Designing a minibinder against a bacterial methyltransferase type 11 domain-containing protein

A tyrosine sits on one of this target's helices, in a stretch rich in arginine, lysine and nonpolar residues. Its ring offers a surface for packing, while its hydroxyl can form hydrogen bonds.

Target sequence: MIFLNRLKRYLSNSLPDNLRARIRFRIVKYVKVRTSFFQQVRLKFNIGSAGVNKNFEWYPTDKKSLDITKENDWQKVLSSLRLDNIVAEHVWEHLNQSETELANANCFKYLKKGGILRIAVPDAYNPNKDYTESVKPGGTGKGAMSHKIFYNYRTIIEGLQKAGFIVKLLEYWDEYGQFHFIDWTNENGFIERSRRYDPRNKKGSLEYTSLIVDAIKP

Starting binder, 67 residues: MTDAERYRRMARIYRRMQRELRRGRDADVASTSDEGIRREVREIYRDVLIDLQQQERIAEHALAKAQ

A model of the two together, with the target as the first chain:
């Protein structure tokens, strides 16, 4: 009874987003201990969601609530708490090299051991020329003027491994123009711009793809 | 594990969580100058801390009976 009343108050929209995130994580830990000492509750961030929340358990963030390159923002939001999951759909391509290194290091630090960072970015090995002209840095598509890095599977693995992650490829093109995928689950984050879920792919063709990876903290 | 060991461990865990939540409450309150938000934050933590204090006392009582 008291849990439900506190949870309802916690879900109030009157609190600023980063404050609500901090309280949510601490309340979730308390609920785990109190009600089911035996039942796990996972802590999950959705970076760059623009307020879209596809899963009740996922907390949406944006640059105003969490600048992923600023460790002080992570410390203010999480303190001693650590995340089970982070998902970021089309965020990393907007970071330059030094910002990417900071974001990768911060994600690594603030994930639990065994926690997973799921990233989707434009894929530089996609053989479709209209696609690559659209999404390349300075390209013709919406948002491409702010793109700074055009990743392929090798370059995103290298950067994430340098931060200490073990990298699992979910969807990618190789340098020979072949597409590779697995049937990943939404448990570790939903990626709309993907083989199965992008509405442009409805007719069975790969009209739009992302490079999608899971970076696992060992 | 004996019942006494279990209750002692439970009481210790509940005390640790109270300390963590008090630190979190104080940091969250300090993060804003809006008195309405400060009051709401204090209320959320207050209810949770009261429950944890009660659970700690229950565990300590059970420990005393088990020894």
């Amino acid at each position: 009874m008291i849990f439900l009343n506190r949870l309802k108050r916690y879900l109030s929209n009157s609190l600023p987003d980063n404050l609500r995130a901090r309280i949510r994580f601490r309340i979730v830990k308390y609920v785990k201990v109190r009600t089911s000492f035996f039942q796990q509750v996972r802590l999950k961030f959705n970076i760059g969601s623009a307020g879209v929340n596809k899963n009740f358990e996922w907390y949406p963030t944006d640059k105003k609530s969490l600048d992923i390159t600023k460790e002080n923002d992570w410390q203010k939001v999480l303190s001693s708490l650590r995340l089970d999951n982070i998902v970021a759909e089309h965020v990393w391509e907007h970071l330059n090299q030094s910002e990417t290194e900071l974001a990768n290091a911060n994600c690594f630090k603030y994930l639990k051991k065994g926690g997973i960072l799921r990233i989707a970015v434009p894929d530089a090995y996609n053989p479709n020329k209209d696609y690559t002209e659209s999404v390349k840095p300075g390209g013709t598509g919406k948002g491409a003027m702010s793109h700074k890095i055009f990743y392929n599977y090798r370059t995103i693995i290298e950067g994430l491994q340098k931060a200490g992650f073990i990298v699992k490829l979910l969807e990618y093109w190789d340098e020979y123009g072949q597409f590779h995928f697995i049937d990943w689950t939404n448990e570790n984050g939903f990626i709309e711009r993907s083989r199965r879920y992008d509405p442009r792919n409805k007719k069975g063709s790969l009209e739009y793809t992302s490079l999608i990876v899971d970076a696992i903290k060992p | 594990m004996t019942d006494a060991e279990r209750y002692r461990r439970m009481a210790r865990i509940y005390r640790r969580m109270q300390r963590e939540l008090r630190r979190g409450r104080d940091a969250d309150v300090a993060s804003t100058s809006d008195e309405g938000i400060r009051r709401e934050v204090r209320e959320i933590y207050r209810d949770v801390l009261i429950d944890l204090q009660q659970q700690e006392r229950i565990a300590e009582h059970a420990l005393a009976k088990a020894q």

Every structure and every effect on binding described here was computed, not measured. Each round added mutations to the incumbent, the best design so far, and compared the result with it. Mutations always refer to the binder.

Round 1. D28G+E40I was expected to reduce affinity. It removed an acidic side chain from each of the binder's two helices. Neither the start nor the variant could be placed reliably on the target, so contacts could not explain the difference. The start remained the incumbent.

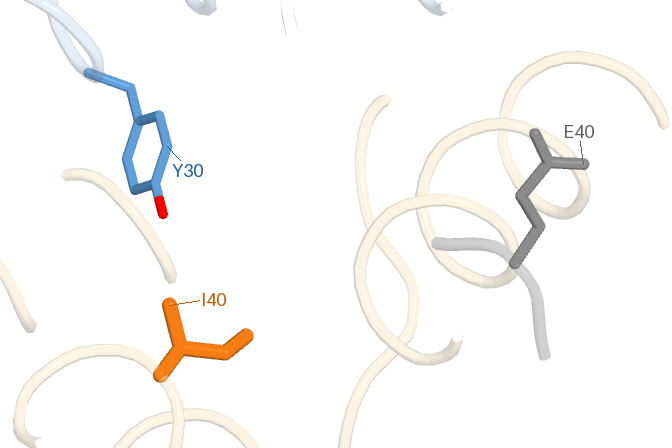
E40I near target Y30, with the old side chain in gray, the new one in orange and target residues in blue. Throughout, dashed lines are the polar contacts of just the one model drawn; the text follows the consensus of the predictions, so the two can differ.

Round 2. Q54N+Q55M, in helix 2, was predicted to be highly advantageous and gave a new incumbent. A credible pose emerged, with binder N54 against target P60 and binder M55 against target R34 and F37. Flexible, nonpolar methionine plausibly suited the aromatic ring and the arginine's hydrocarbon stem, although neither mutation was tested alone.

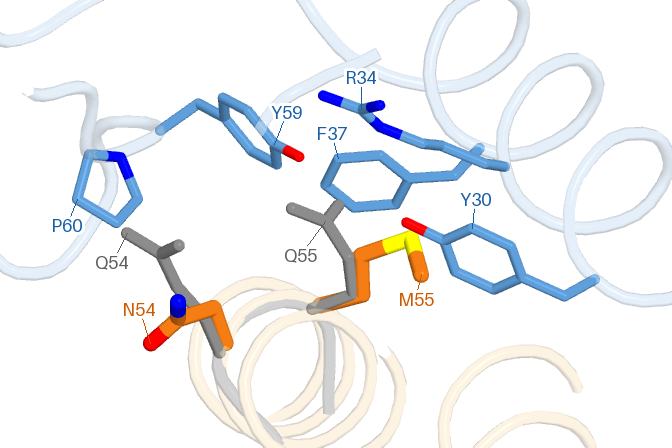
Q54N and Q55M with target Y30, R34, F37, Y59 and P60.

Round 3. The predicted effect of Y14I+D51E was positive, and both were kept. In helix 1, isoleucine retained the tyrosine's contact with target F37 but not V33. In helix 2, glutamate gave up a salt bridge to target R34 and a hydrogen bond to Y30, kept one to Y59, and reached the backbone of M1. Binder I58 also met target W58, but no single change clearly explained the gain.

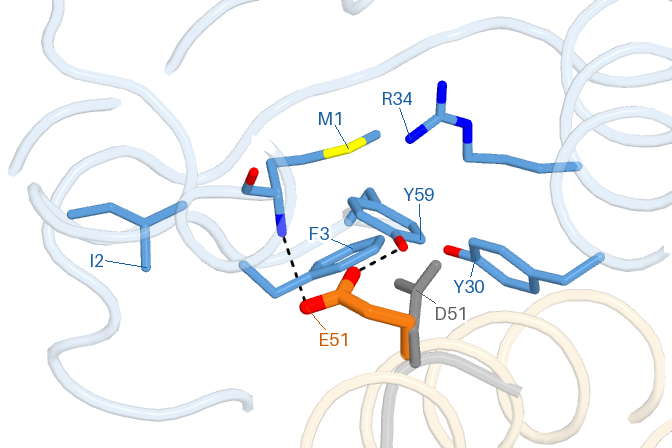
D51E with target M1, Y30, R34 and Y59.

Round 4. E51K+L52N+R57Q was expected to reduce affinity sharply and was discarded. The pose shifted: binder K51 left target Y30 and Y59 to pair with D73. Binder N52 added a hydrogen bond to target R34, while binder Q57 lost the arginine's bond to the target F56 backbone. Reversing a charge near target R34 may have displaced the binder.

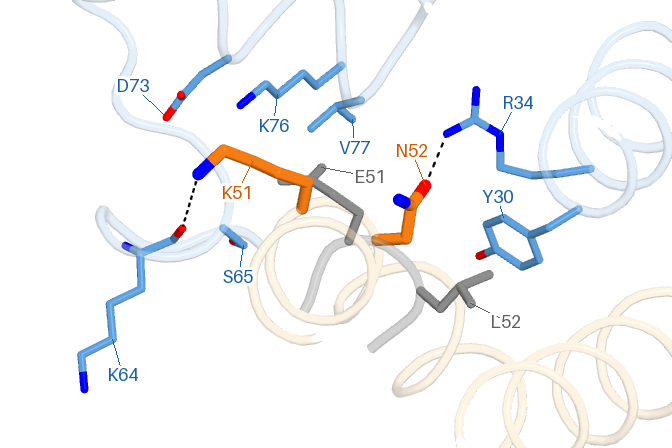
E51K and L52N with target Y30, R34, D73, K76 and V77.

Round 5. I37L+Y45H was predicted to be tolerated, leaving the incumbent in place. Leucine lay against target P16 as isoleucine had. Histidine preserved the tyrosine's contact with target I23 and its hydrogen bond to R26, though it no longer packed against that arginine. A smaller polar ring apparently sufficed.

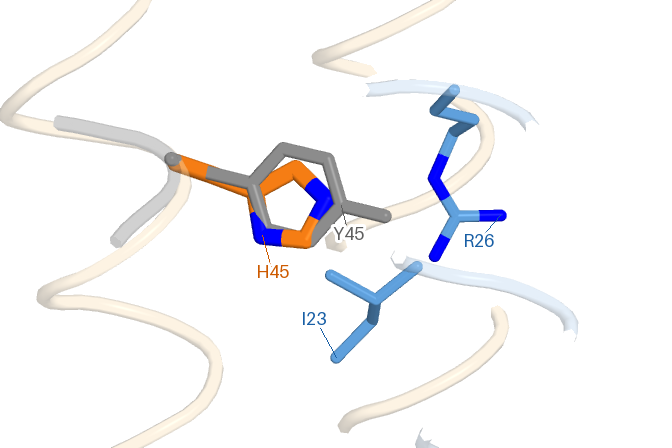
Y45H with target I23 and R26.

Round 6. For D47S+L52F, the predicted effect was negative, so neither was retained. Serine lost the aspartate's salt bridge to target R6. Phenylalanine stayed on target Y30 and reached V33, but binder E20 and L21 lost packing with target K29 and R26. The missing charge or the added bulk could have been responsible.

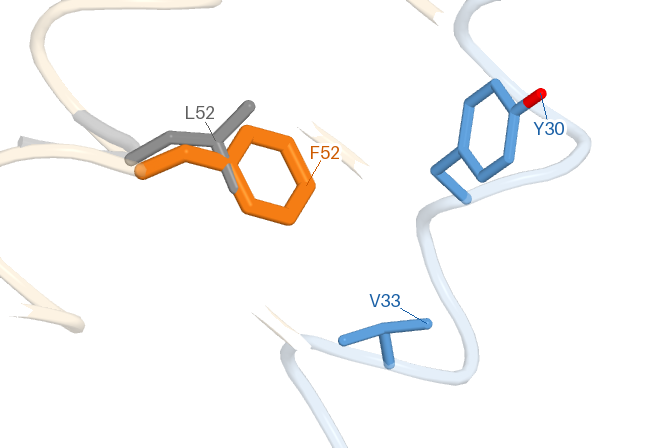
L52F with target Y30 and V33.

Round 7. I44L+D47E+H61R was predicted to be damaging and was dropped. Leucine extended the contact with target Y10 to L7 and I23. However, binder E47 touched target I2 instead of pairing with R6, and binder R61 lacked the histidine's hydrogen bond to target E57. Wider nonpolar contact did not appear to offset these losses.

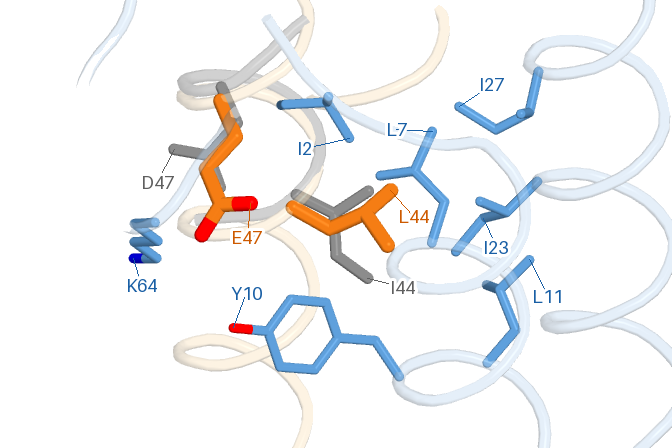
I44L and D47E with target I2, L7, Y10 and I23.

Round 8. E51D+M55Q was expected to leave affinity about the same, and the incumbent stayed. Aspartate hydrogen-bonded to target Y30 and Y59, while glutamine still lay against target R34 and F37, losing Y59. Both mutations restored starting residues, suggesting that neither E51 nor M55 was indispensable to the binder's earlier gains.

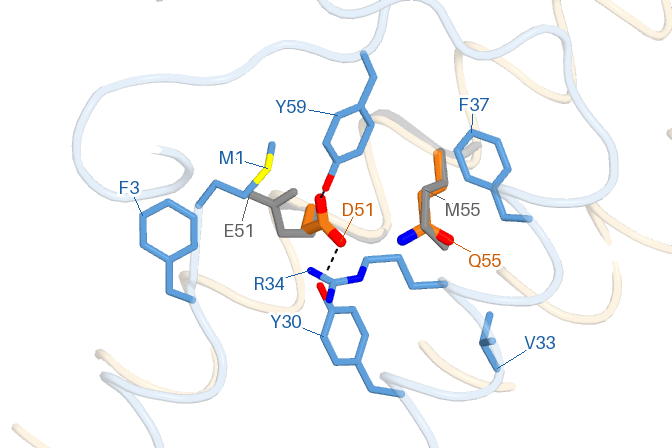
E51D and M55Q with target Y30, R34, F37 and Y59.

Round 9. R6Y+E40D was expected to reduce affinity and was set aside. In helix 1, tyrosine still touched target Q40 but lost the arginine's hydrogen bond to its backbone, and binder M10 lost contact with Q40. In helix 2, the shorter aspartate no longer bonded to target S14 and only grazed L15.

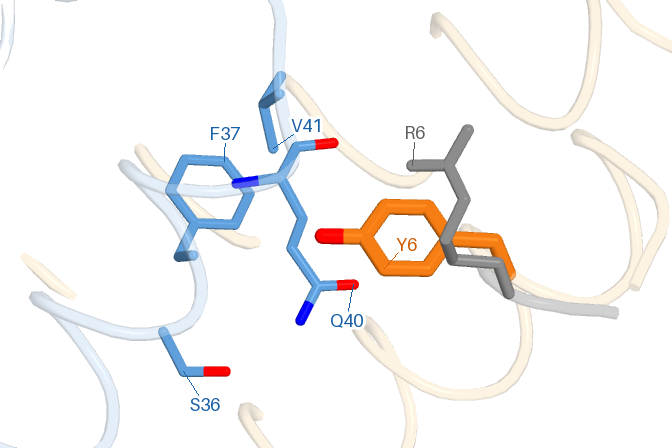
R6Y with target S36, F37, Q40 and V41.

Round 10. I13K+V48Q+M55R was predicted to be severely damaging and was rejected. No dependable pose remained. In the incumbent, binder I13 had covered target V33, binder V48 target F3 and Y30, and binder M55 target R34, F37 and Y59. Putting charged or polar groups at all these spots probably disrupted a largely nonpolar interface.

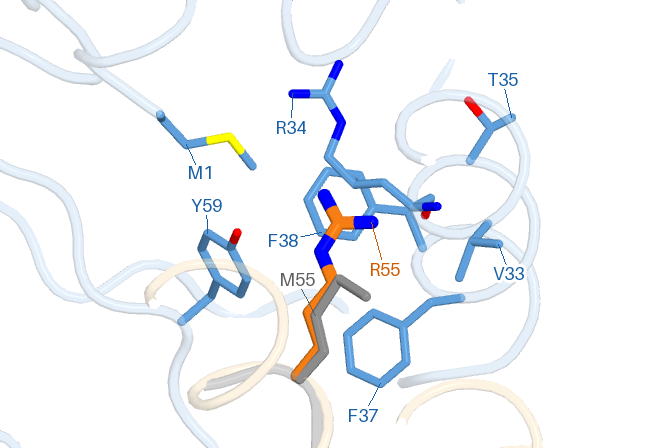
M55R with target R34, F37 and Y59.

Round 11. The predicted effect of V41T+D47E was neutral, so the incumbent stood. Threonine only brushed target L19 and I23, where valine had packed. This time glutamate preserved the salt bridge to target R6, suggesting that either acid could serve at binder position 47.

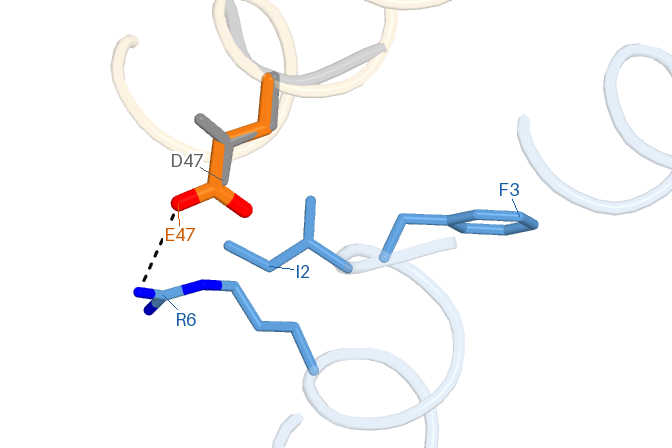
D47E with target I2, F3 and R6.

Round 12. E20K+R57K was predicted to be damaging and was not adopted. Neither lysine held a lasting contact. In helix 1, the salt bridge to target K29 gave way to like charges, which may have repelled each other. In helix 2, the arginine's hydrogen bond to the target F56 backbone disappeared.

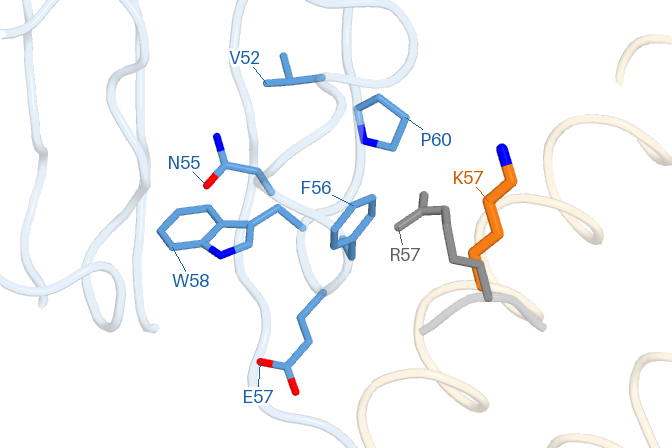
R57K with target F56, E57, W58 and P60.

Round 13. I13K+E40A was predicted to be tolerated, without replacing the incumbent. Lysine still rested on target V33, presumably through its hydrocarbon stem. Alanine lost the hydrogen bond to target S14 and most contact with L15. By inference, the losses in rounds 9 and 10 owed more to the mutations at other positions.

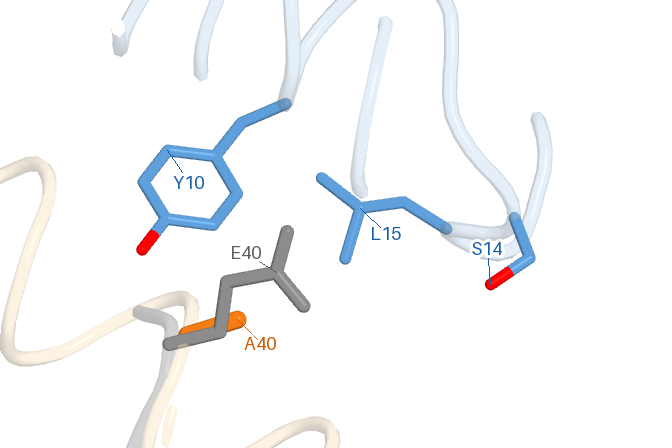
E40A with target Y10, S14 and L15.

Round 14. M17Q+E51D+H61Y was expected to enhance affinity and became the incumbent. In helix 1, glutamine kept only target V33 of the methionine's partners. Binder D51 paired with target R34 and hydrogen-bonded to Y30, S79 and S80. Binder Y61 left target F56 and E57 to lie on Y59 and P60, bonding to the W58 backbone, while binder N54 reached the backbone of target K76 and V77. Since E51D had brought no gain in round 8, this network probably depended on the combination.

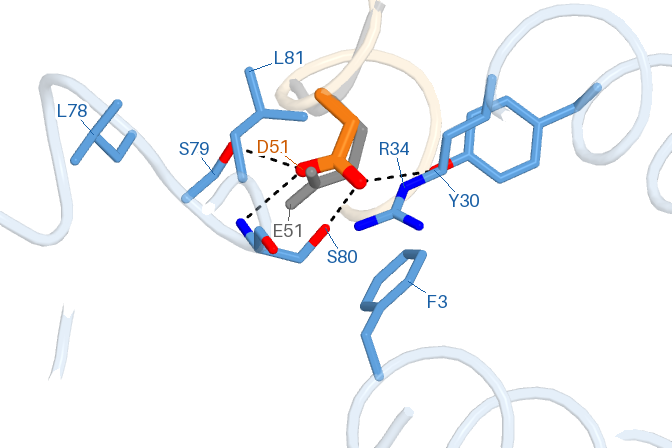
E51D with target Y30, R34, S79 and S80.

Round 15. The predicted effect of E40Q+M55L was strongly negative, and the pair was discarded. Glutamine preserved the contacts with target S14 and L15. Leucine kept target R34 and F37 but traded Y30 and L81 for Y59, and binder D51 lost its bonds to target S79 and the S80 backbone. The branched leucine may have unsettled that network, though it was not tested separately.

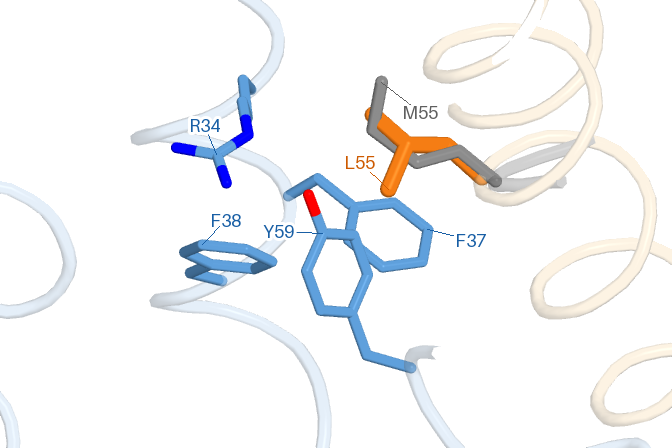
M55L with target R34, F37 and Y59.

Round 16. E20Y+S31A was expected to make little difference to affinity and was not kept. Tyrosine replaced the salt bridge to target K29 with packing against R26 and K29, while alanine lost the serine's hydrogen bond to target R22. The new packing may have compensated.

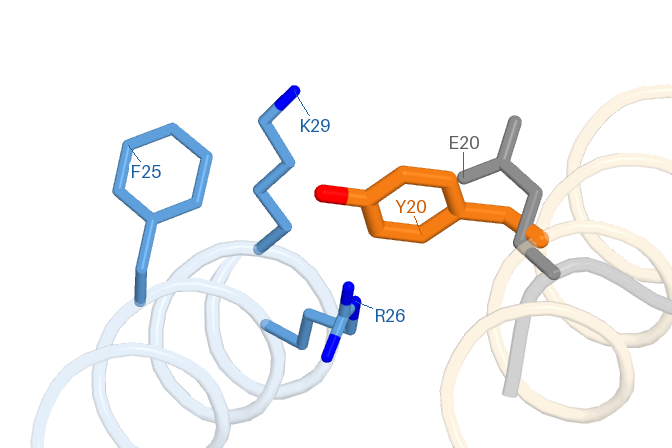
E20Y with target F25, R26 and K29.

The best design was that of round 14, carrying Y14I+M17Q+Q54N+Q55M+H61Y, with position 51 back at aspartate. It had a confidently modelled interface and was predicted to bind far better than the start.

Final sequence: MTDAERYRRMARIIRRQQRELRRGRDADVASTSDEGIRREVREIYRDVLIDLQNMERIAEYALAKAQ

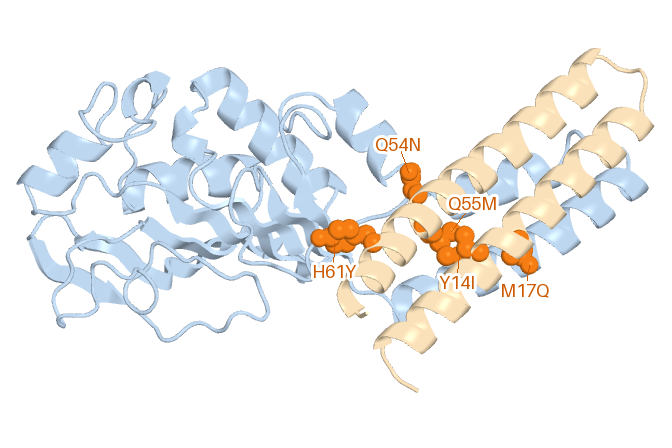
The final complex, with the target in pale blue, the binder in pale orange and side chains that differ from the start as orange spheres.

The predictions favored nonpolar cover for target Y30 and F37, supplied by binder M10, V48, L52, M55 and I58, with I44 and V41 covering target Y10, L19 and I23. Beside this core, they favored an acid at binder position 51 near target Y30 and R34, asparagine at 54 for backbone hydrogen bonds, and an unbranched methionine or glutamine at 55. Tyrosine at 61 against target Y59 and P60, and arginines at binder positions 6 and 57, completed the preferred arrangement. Binder positions 13, 31, 37, 41 and 45 accepted the substitutions tried in at least one combination.

The predictions argued against positive charge at binder positions 20 and 51, near target K29 and R34, against removing the acid at 47, and against leucine at 55 or polar replacements at 48 and 55 together. Because every mutation came with others, these preferences remained inferences from combinations.